The site considered here poses a mixed chemical problem. A binder has to cover a nonpolar surface formed by small, aliphatic and aromatic side chains, while also answering acidic and basic groups spread around it. The target is Immunity protein 50 from Streptomyces. Any gain or loss of binding described below is a computational prediction, and the structures are computed too; nothing here has been measured.

Target sequence: MQWITLLNNPEGINAIYLQDPPDLHGVRIHEVSLQVEGPTLKLRFDLPAHPDHPPRKWLAQKYNTVQVELSFSGLKSISLSGFGTDISTDVSLTGEDGVNVKATSAGFHLQANATTAFVSKLSAYANEL

Starting binder, a minibinder of 71 residues: MSRREEIKKLLEKALEELDKGNNKEIFKTVMKIIVDFGDEEKAIEALEKIRKRSGGRNPYIDMMKSFFENL

A model of the two together, with the target as the first chain:
Amino acid sequence: MQWITLLNNPEGINAIYLQDPPDLHGVRIHEVSLQVEGPTLKLRFDLPAHPDHPPRKWLAQKYNTVQVELSFSGLKSISLSGFGTDISTDVSLTGEDGVNVKATSAGFHLQANATTAFVSKLSAYANEL
Amino acid sequence: MSRREEIKKLLEKALEELDKGNNKEIFKTVMKIIVDFGDEEKAIEALEKIRKRSGGRNPYIDMMKSFFENL
Repeated sequence: MQWITLLNNPEGINAIYLQDPPDLHGVRIHEVSLQVEGPTLKLRFDLPAHPDHPPRKWLAQKYNTVQVELSFSGLKSISLSGFGTDISTDVSLTGEDGVNVKATSAGFHLQANATTAFVSKLSAYANEL
Repeated sequence: MSRREEIKKLLEKALEELDKGNNKEIFKTVMKIIVDFGDEEKAIEALEKIRKRSGGRNPYIDMMKSFFENL
């Protein structure tokens, strides 16, 4: 099951990935945020593949990295331990009793269950190699 | 069909979908203006027209505007 099928609003990602968007293996986590409104968990990370149909602005700016923020709203449970400046992890979404997200790697653990998940931000930037 | 005529058709479609309450089709239509025609200015104009037609009280349109402003 593709992770985007569990999102309320996959249309933005589908517009820039005409073929399937990448699986979320070894993605770099930039932000984990908890908000009382909702309650909401936000998870912001880079996608591991270039889009095959990017907006022209991204091409003009020579952006090479797509960044997504997923919001998990109606948060029912969360377990978060470990955190640092360099998190690479697989991110798994499953659709049992709402939406579940799990991201576990050495020194980092995130697991949450929410009513719904959606893309709250989709952007790009130039990542120096 | 000219680029201007295609964008006008997309705006008309977005307004039709607004009348039906079909937020997903509005989103797709506005996204197409940005991706296929590279015209962020027209996409923002379309969202403002849609917001005004909805009386400025459609939280989905507000969320779309924020999404596209950050794109």

On the target, the nonpolar part of the site includes G12, A15, I16, W58, V119 and L122, with P55 nearby. The charged groups are E11 on one side and R56, K57 and K121 on the other. In the starting model, binder helix 2 supplies much of the interface. Its K24 forms a salt bridge with target E11 and a hydrogen bond to the backbone of target N8, F27 lies against E11 and G12, and M31 covers G12 and A15. Binder E40 pairs with target K57. At the far end of the binder, F67 and L71 cover target L122, and N70 rests on K121.

Each trial below is compared with the reference, the best design so far. At the outset, that is the starting binder.

## Trial 1: L71Y

L71 sits in the loop at the binder's C-terminus. Its side chain packs against target W58 and L122, and its backbone hydrogen-bonds to target K57. The change replaces a compact aliphatic residue with a larger aromatic one that carries a hydroxyl.

The thing to know about L71Y is that it is predicted to weaken the interaction with the target, by a large margin. The reference stays as it was. The model does not place Y71 reliably, so no replacement contacts can be claimed. A likely reason is that the bulkier, more polar side chain is a poorer match for the surface that leucine covers.

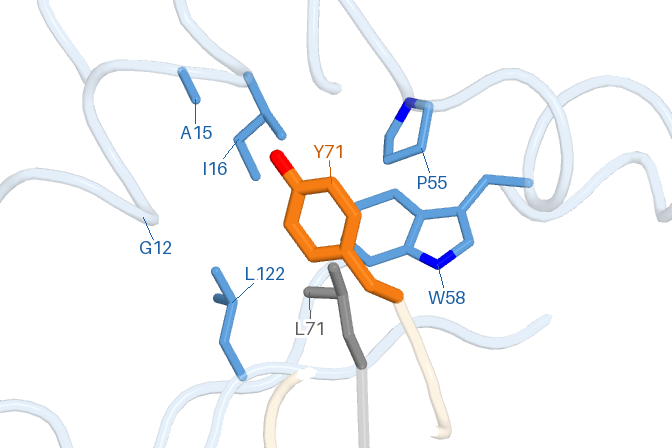
Close-up of L71Y, with the old side chain gray, the new one orange, and target residues G12, A15, I16, P55, W58 and L122 blue. Throughout, dashed lines are the polar contacts of just the one model drawn; a bond that most other predictions lack is treated as absent in the text.

## Trial 2: K42E

K42 lies on binder helix 3 and has no steady contact with the target. The change reverses its charge from positive to negative.

Summary for K42E: a neutral change, by prediction. The reference is kept. E42 has no steady target contact either, which fits a position where the charge of the side chain matters little to the interface.

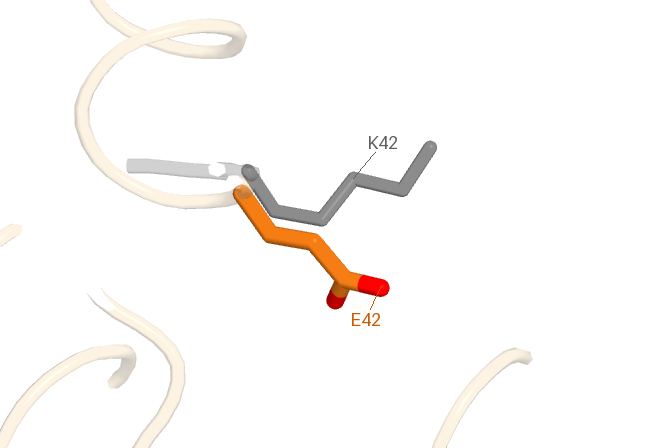
Close-up of K42E, where no target residue is close enough to be drawn.

## Trial 3: N23Y/K49E

Two changes are made together. N23, on helix 2, becomes an aromatic residue, and K49, on helix 3, goes from positive to negative. Neither original side chain steadily touches the target.

The predicted outcome of N23Y/K49E for engagement of the target is an improvement, and the double variant becomes the reference. Y23 and E49 still make no steady target contact. The one recorded gain is elsewhere, where binder I34 now packs on target P55. The effect may therefore be indirect, but the pair was not separated, so neither change can be given the credit.

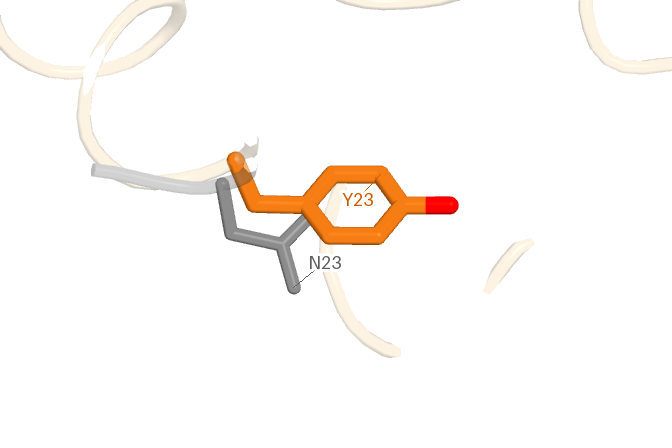
Close-up of N23Y, where no target residue is close enough to be drawn.

## Trial 4: K24I/E40P

Both changes remove a charged residue at the interface. K24, on helix 2, has a salt bridge with target E11 and a side-chain hydrogen bond to the backbone of N8. E40, on helix 3, packs on target K57. They become isoleucine and proline.

The thing to know about K24I/E40P is that together the changes are predicted to weaken the interaction with the target severely. The reference is unchanged. Neither new side chain has a reliable position in the model. Isoleucine cannot form a salt bridge with E11, and proline carries no charge to offer K57, so lost electrostatic pairing is a plausible cause. How much each change contributes remains unknown.

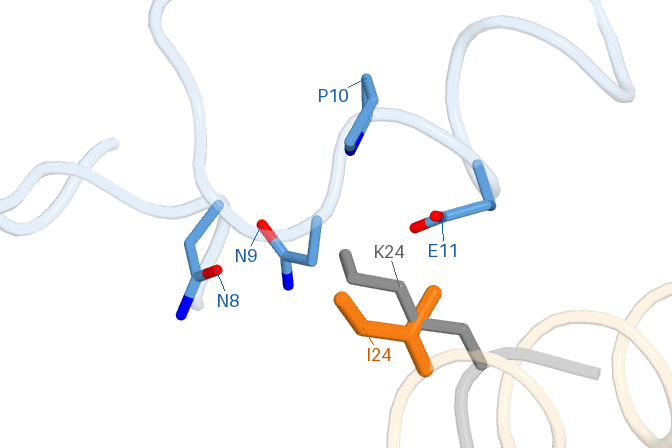
Close-up of K24I, with target residues N8, N9, P10 and E11.

## Trial 5: L11Y

L11 is on binder helix 1, without steady contact to the target. The change exchanges an aliphatic side chain for a larger aromatic one.

Summary for L11Y: a predicted improvement. It is carried forward into the reference. Y11 does not steadily touch the target either. Around target P55 the contact shifts from binder I34 to its neighbor V35, which is an exchange more than a clear gain. The contacts alone do not explain the result.

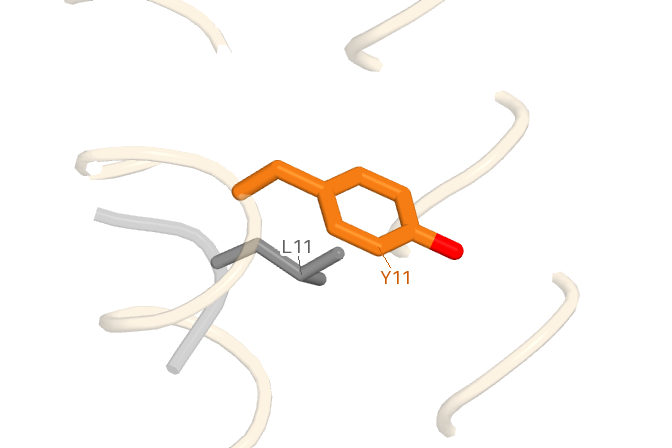
Close-up of L11Y, where no target residue is close enough to be drawn.

## Trial 6: F37E

F37 lies on helix 2 and only grazes target R56. The change puts an acidic side chain in place of a large nonpolar one, close to that basic residue.

The outcome of F37E for engagement of the target is, by prediction, a large loss, and the reference stands. E37 also makes no more than marginal contact with R56. Opposite charges might have been expected to help here, yet the model shows no firm pairing. The contacts do not account for the size of the loss.

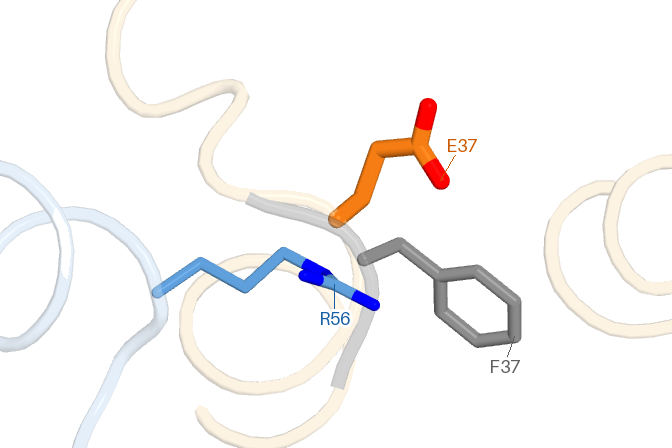
Close-up of F37E, with target residue R56.

## Trial 7: F27Q/K28E

These neighbors on helix 2 both face target E11. F27 packs on E11 and G12, and K28 packs on E11. The changes make the first residue polar and turn the second from basic to acidic.

The thing to know about F27Q/K28E is that the pair is predicted to weaken the interaction with the target greatly. The reference does not move. Neither Q27 nor E28 is placed with confidence. The combination removes an aromatic surface and brings a negative charge toward the already negative E11, and either could contribute. This trial cannot divide the loss between them.

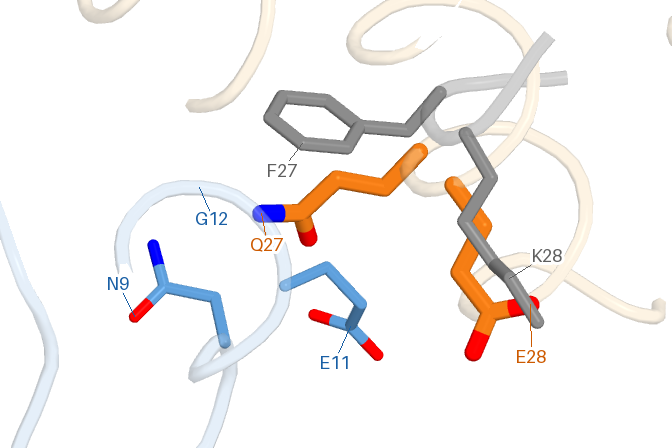
Close-up of F27Q/K28E, with target residues N9, E11 and G12.

## Trial 8: I34V

I34, on helix 2, lies at the margin of the interface, with slight contact to target R56. The change keeps the side chain aliphatic but makes it smaller.

Summary for I34V: a setback, predicted to be plain but not drastic. The reference is retained. V34 makes only marginal contact with P55 and R56. Nearby, binder V35 loses its packing on P55, and E40 exchanges its salt bridge with K57 for simple packing. The smaller side chain may support this edge less well.

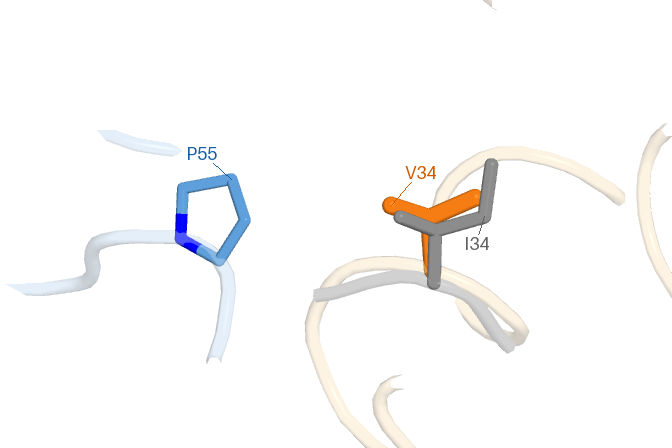
Close-up of I34V, with target residue P55.

## Trial 9: V35R/L71D

V35, on helix 2, packs on target H53 and P55. L71, in the C-terminal loop, covers W58 and L122 and hydrogen-bonds through its backbone to K57. Both aliphatic residues become charged, one basic and one acidic.

The predicted outcome of V35R/L71D for engagement of the target is a severe loss. The reference remains in place. The model gives no dependable position for R35 or D71. Charged groups are a poor substitute for nonpolar packing, which is a reasonable explanation for the pair, though not a way to apportion the damage.

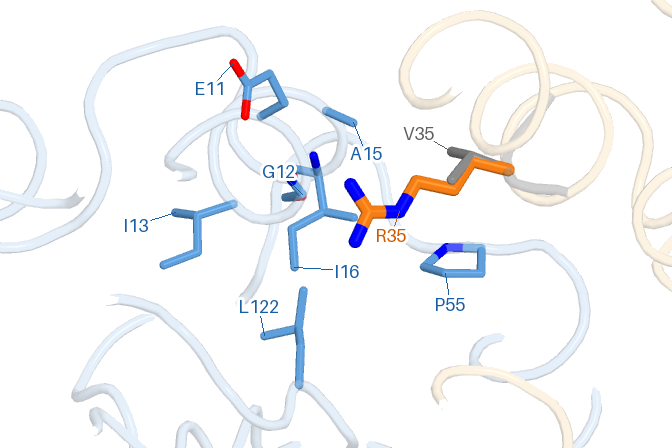
Close-up of V35R, laid onto the earlier design's pose, with target residues E11, G12, I13, A15, I16, P55 and L122.

## Trial 10: G38P

G38 is in the loop after helix 2 and comes only marginally near target R56. The change replaces the most flexible residue with the most constrained one.

The thing to know about G38P is that it is predicted to weaken the interaction with the target by a wide margin, so the reference is kept. This happens even though P38 packs on R56 more fully than glycine does. The added contact evidently does not compensate. Proline's restricted backbone may be unsuited to this loop.

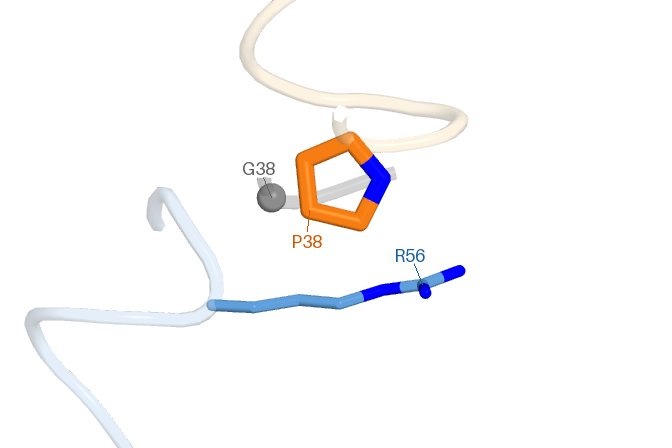
Close-up of G38P, with target residue R56.

## Trial 11: F37D

The change returns to F37 and its slight contact with target R56, this time with aspartate, a shorter acidic side chain than glutamate.

Summary for F37D: a large setback, according to the prediction. The reference holds. D37 still barely meets R56. With both acids, a large nonpolar residue is lost and no firm contact with the basic target residue appears, but the contacts leave the scale of the loss unexplained.

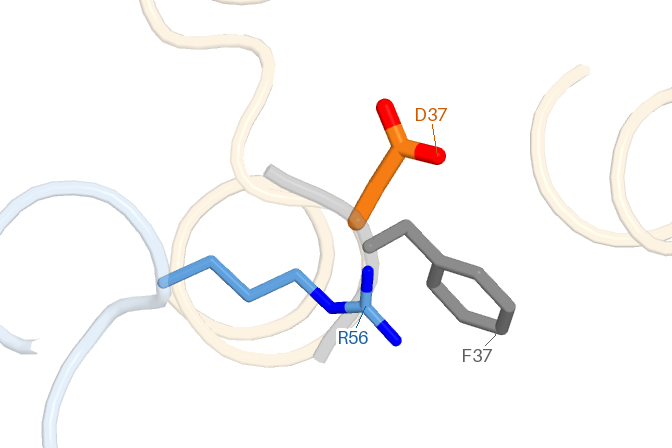
Close-up of F37D, with target residue R56.

## Trial 12: F68V

F68 is on helix 4 and has no steady target contact. The change replaces an aromatic side chain with a smaller aliphatic one.

The outcome of F68V for engagement of the target is a predicted improvement, and the variant becomes the reference. V68 itself still does not steadily touch the target. Other binder residues gain contacts: M31 reaches I16, while Y60 packs on N9 and hydrogen-bonds to E11. The smaller side chain may let the binder settle differently, an indirect effect.

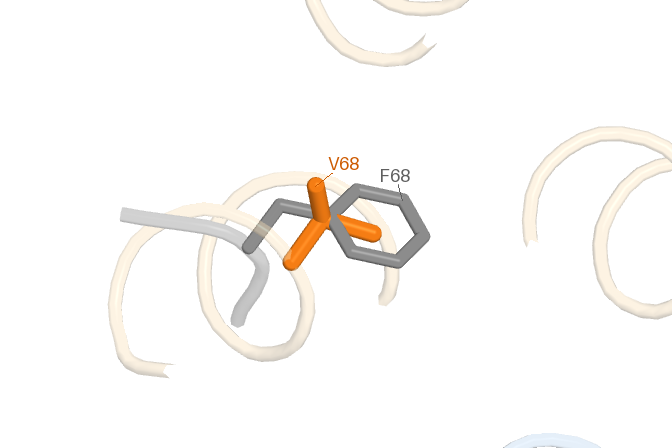
Close-up of F68V, where no target residue is close enough to be drawn.

## Trial 13: F27N/F37D

Two aromatic residues of helix 2 change together. F27 packs on target E11 and G12, whereas F37 only skims R56. They become asparagine and aspartate.

The thing to know about F27N/F37D is that the pair is predicted to weaken the interaction with the target heavily. The reference is not replaced. Neither new residue is confidently positioned. Losing two large nonpolar side chains is a likely factor. F37D alone was already predicted to be harmful, so the share due to F27N stays open.

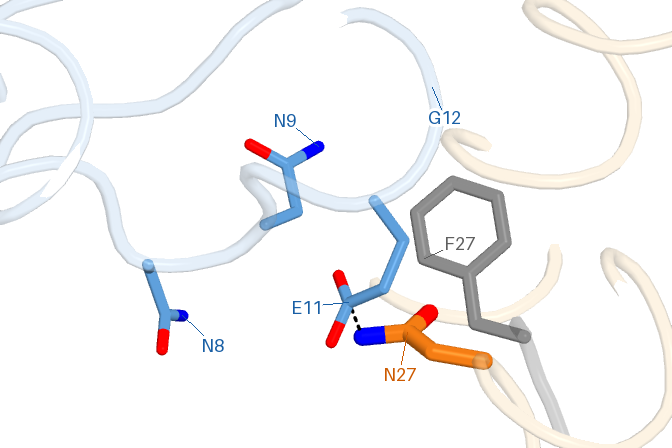
Close-up of F27N, with target residues N8, N9, E11 and G12.

## Trial 14: K28Y

K28, on helix 2, packs on target E11. The change substitutes a neutral aromatic side chain for a basic one.

Summary for K28Y: a predicted setback of plain size. The reference stays. Y28 has only marginal contact with E11. Losing a positive charge beside an acidic target residue is a likely reason.

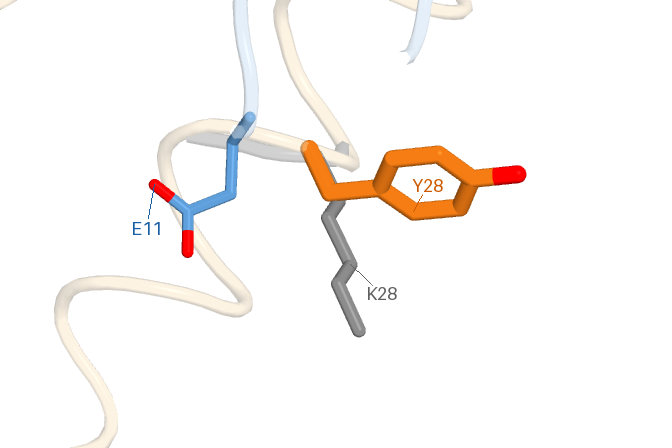
Close-up of K28Y, with target residue E11.

## Trial 15: V35F

V35 now packs on target A15 and H53. The change keeps the position nonpolar but makes the side chain much larger.

The outcome of V35F for engagement of the target is a large loss, by prediction, and the reference is unchanged. F35 keeps A15 and adds I16 and P55, but gives up H53. Around it, K24 no longer packs on E11, F27 trades G12 for N9, and M31 trades A15 for E11. The extra bulk probably disturbs its neighbors' packing.

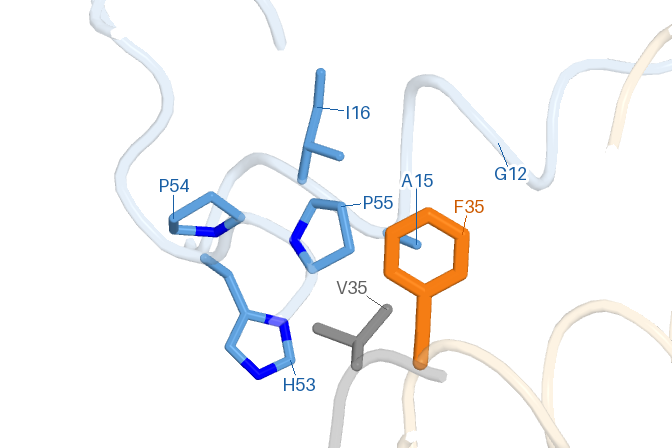
Close-up of V35F, with target residues G12, A15, I16, H53, P54 and P55.

## Trial 16: F27T

F27 changes alone here. It packs on target E11 and G12, and threonine is smaller and more polar.

The thing to know about F27T is that it is predicted to weaken the interaction with the target strongly, leaving the reference as it is. T27 keeps E11 but loses G12. Binder Y60 loses both its packing on N9 and its hydrogen bond to E11, while M63 gains F118. The likely cause is the loss of a broad aromatic surface.

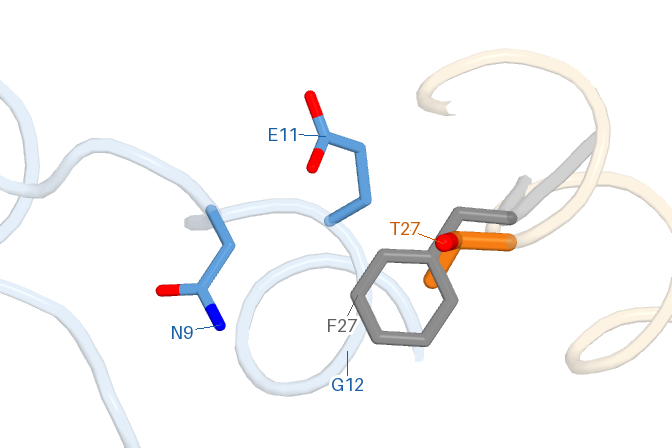
Close-up of F27T, with target residues N9, E11 and G12.

## The final design

The overall best is the starting binder with N23Y, K49E, L11Y and F68V. It is predicted to be far better than the start.

Final binder: MSRREEIKKLYEKALEELDKGNYKEIFKTVMKIIVDFGDEEKAIEALEEIRKRSGGRNPYIDMMKSFVENL

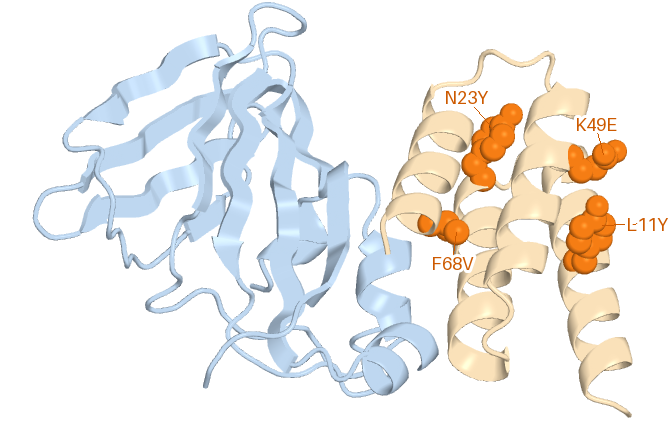
The whole final complex, with the target pale blue, the binder pale orange, and the side chains that differ from the start shown as orange spheres.

## What this target wants from a binder

The predictions favor a nonpolar core with charges matched around it. At binder position 27, facing target E11 and G12, they favor phenylalanine: threonine alone is costly, and the glutamine and asparagine variants, each tested with a second change, also do badly. Position 35, near A15 and H53, favors valine. Phenylalanine is too disruptive there, and arginine fails in company with L71D. Leucine suits position 71, against W58 and L122. Tyrosine is a poor replacement, and aspartate fares badly in the pair with V35R.

Near target E11, basic side chains look best. K28 loses ground when changed to tyrosine, and K28E falls within a poor pair. K24 pairs with E11 and E40 with K57, but they were changed only together, so the worth of each is uncertain.

At the edge, the predictions favor keeping I34, F37 and G38, and avoiding acids at 37 and proline at 38. Finally, positions without steady target contact can still matter. L11Y and F68V are each favored, as is the N23Y/K49E pair, while K42E makes little difference.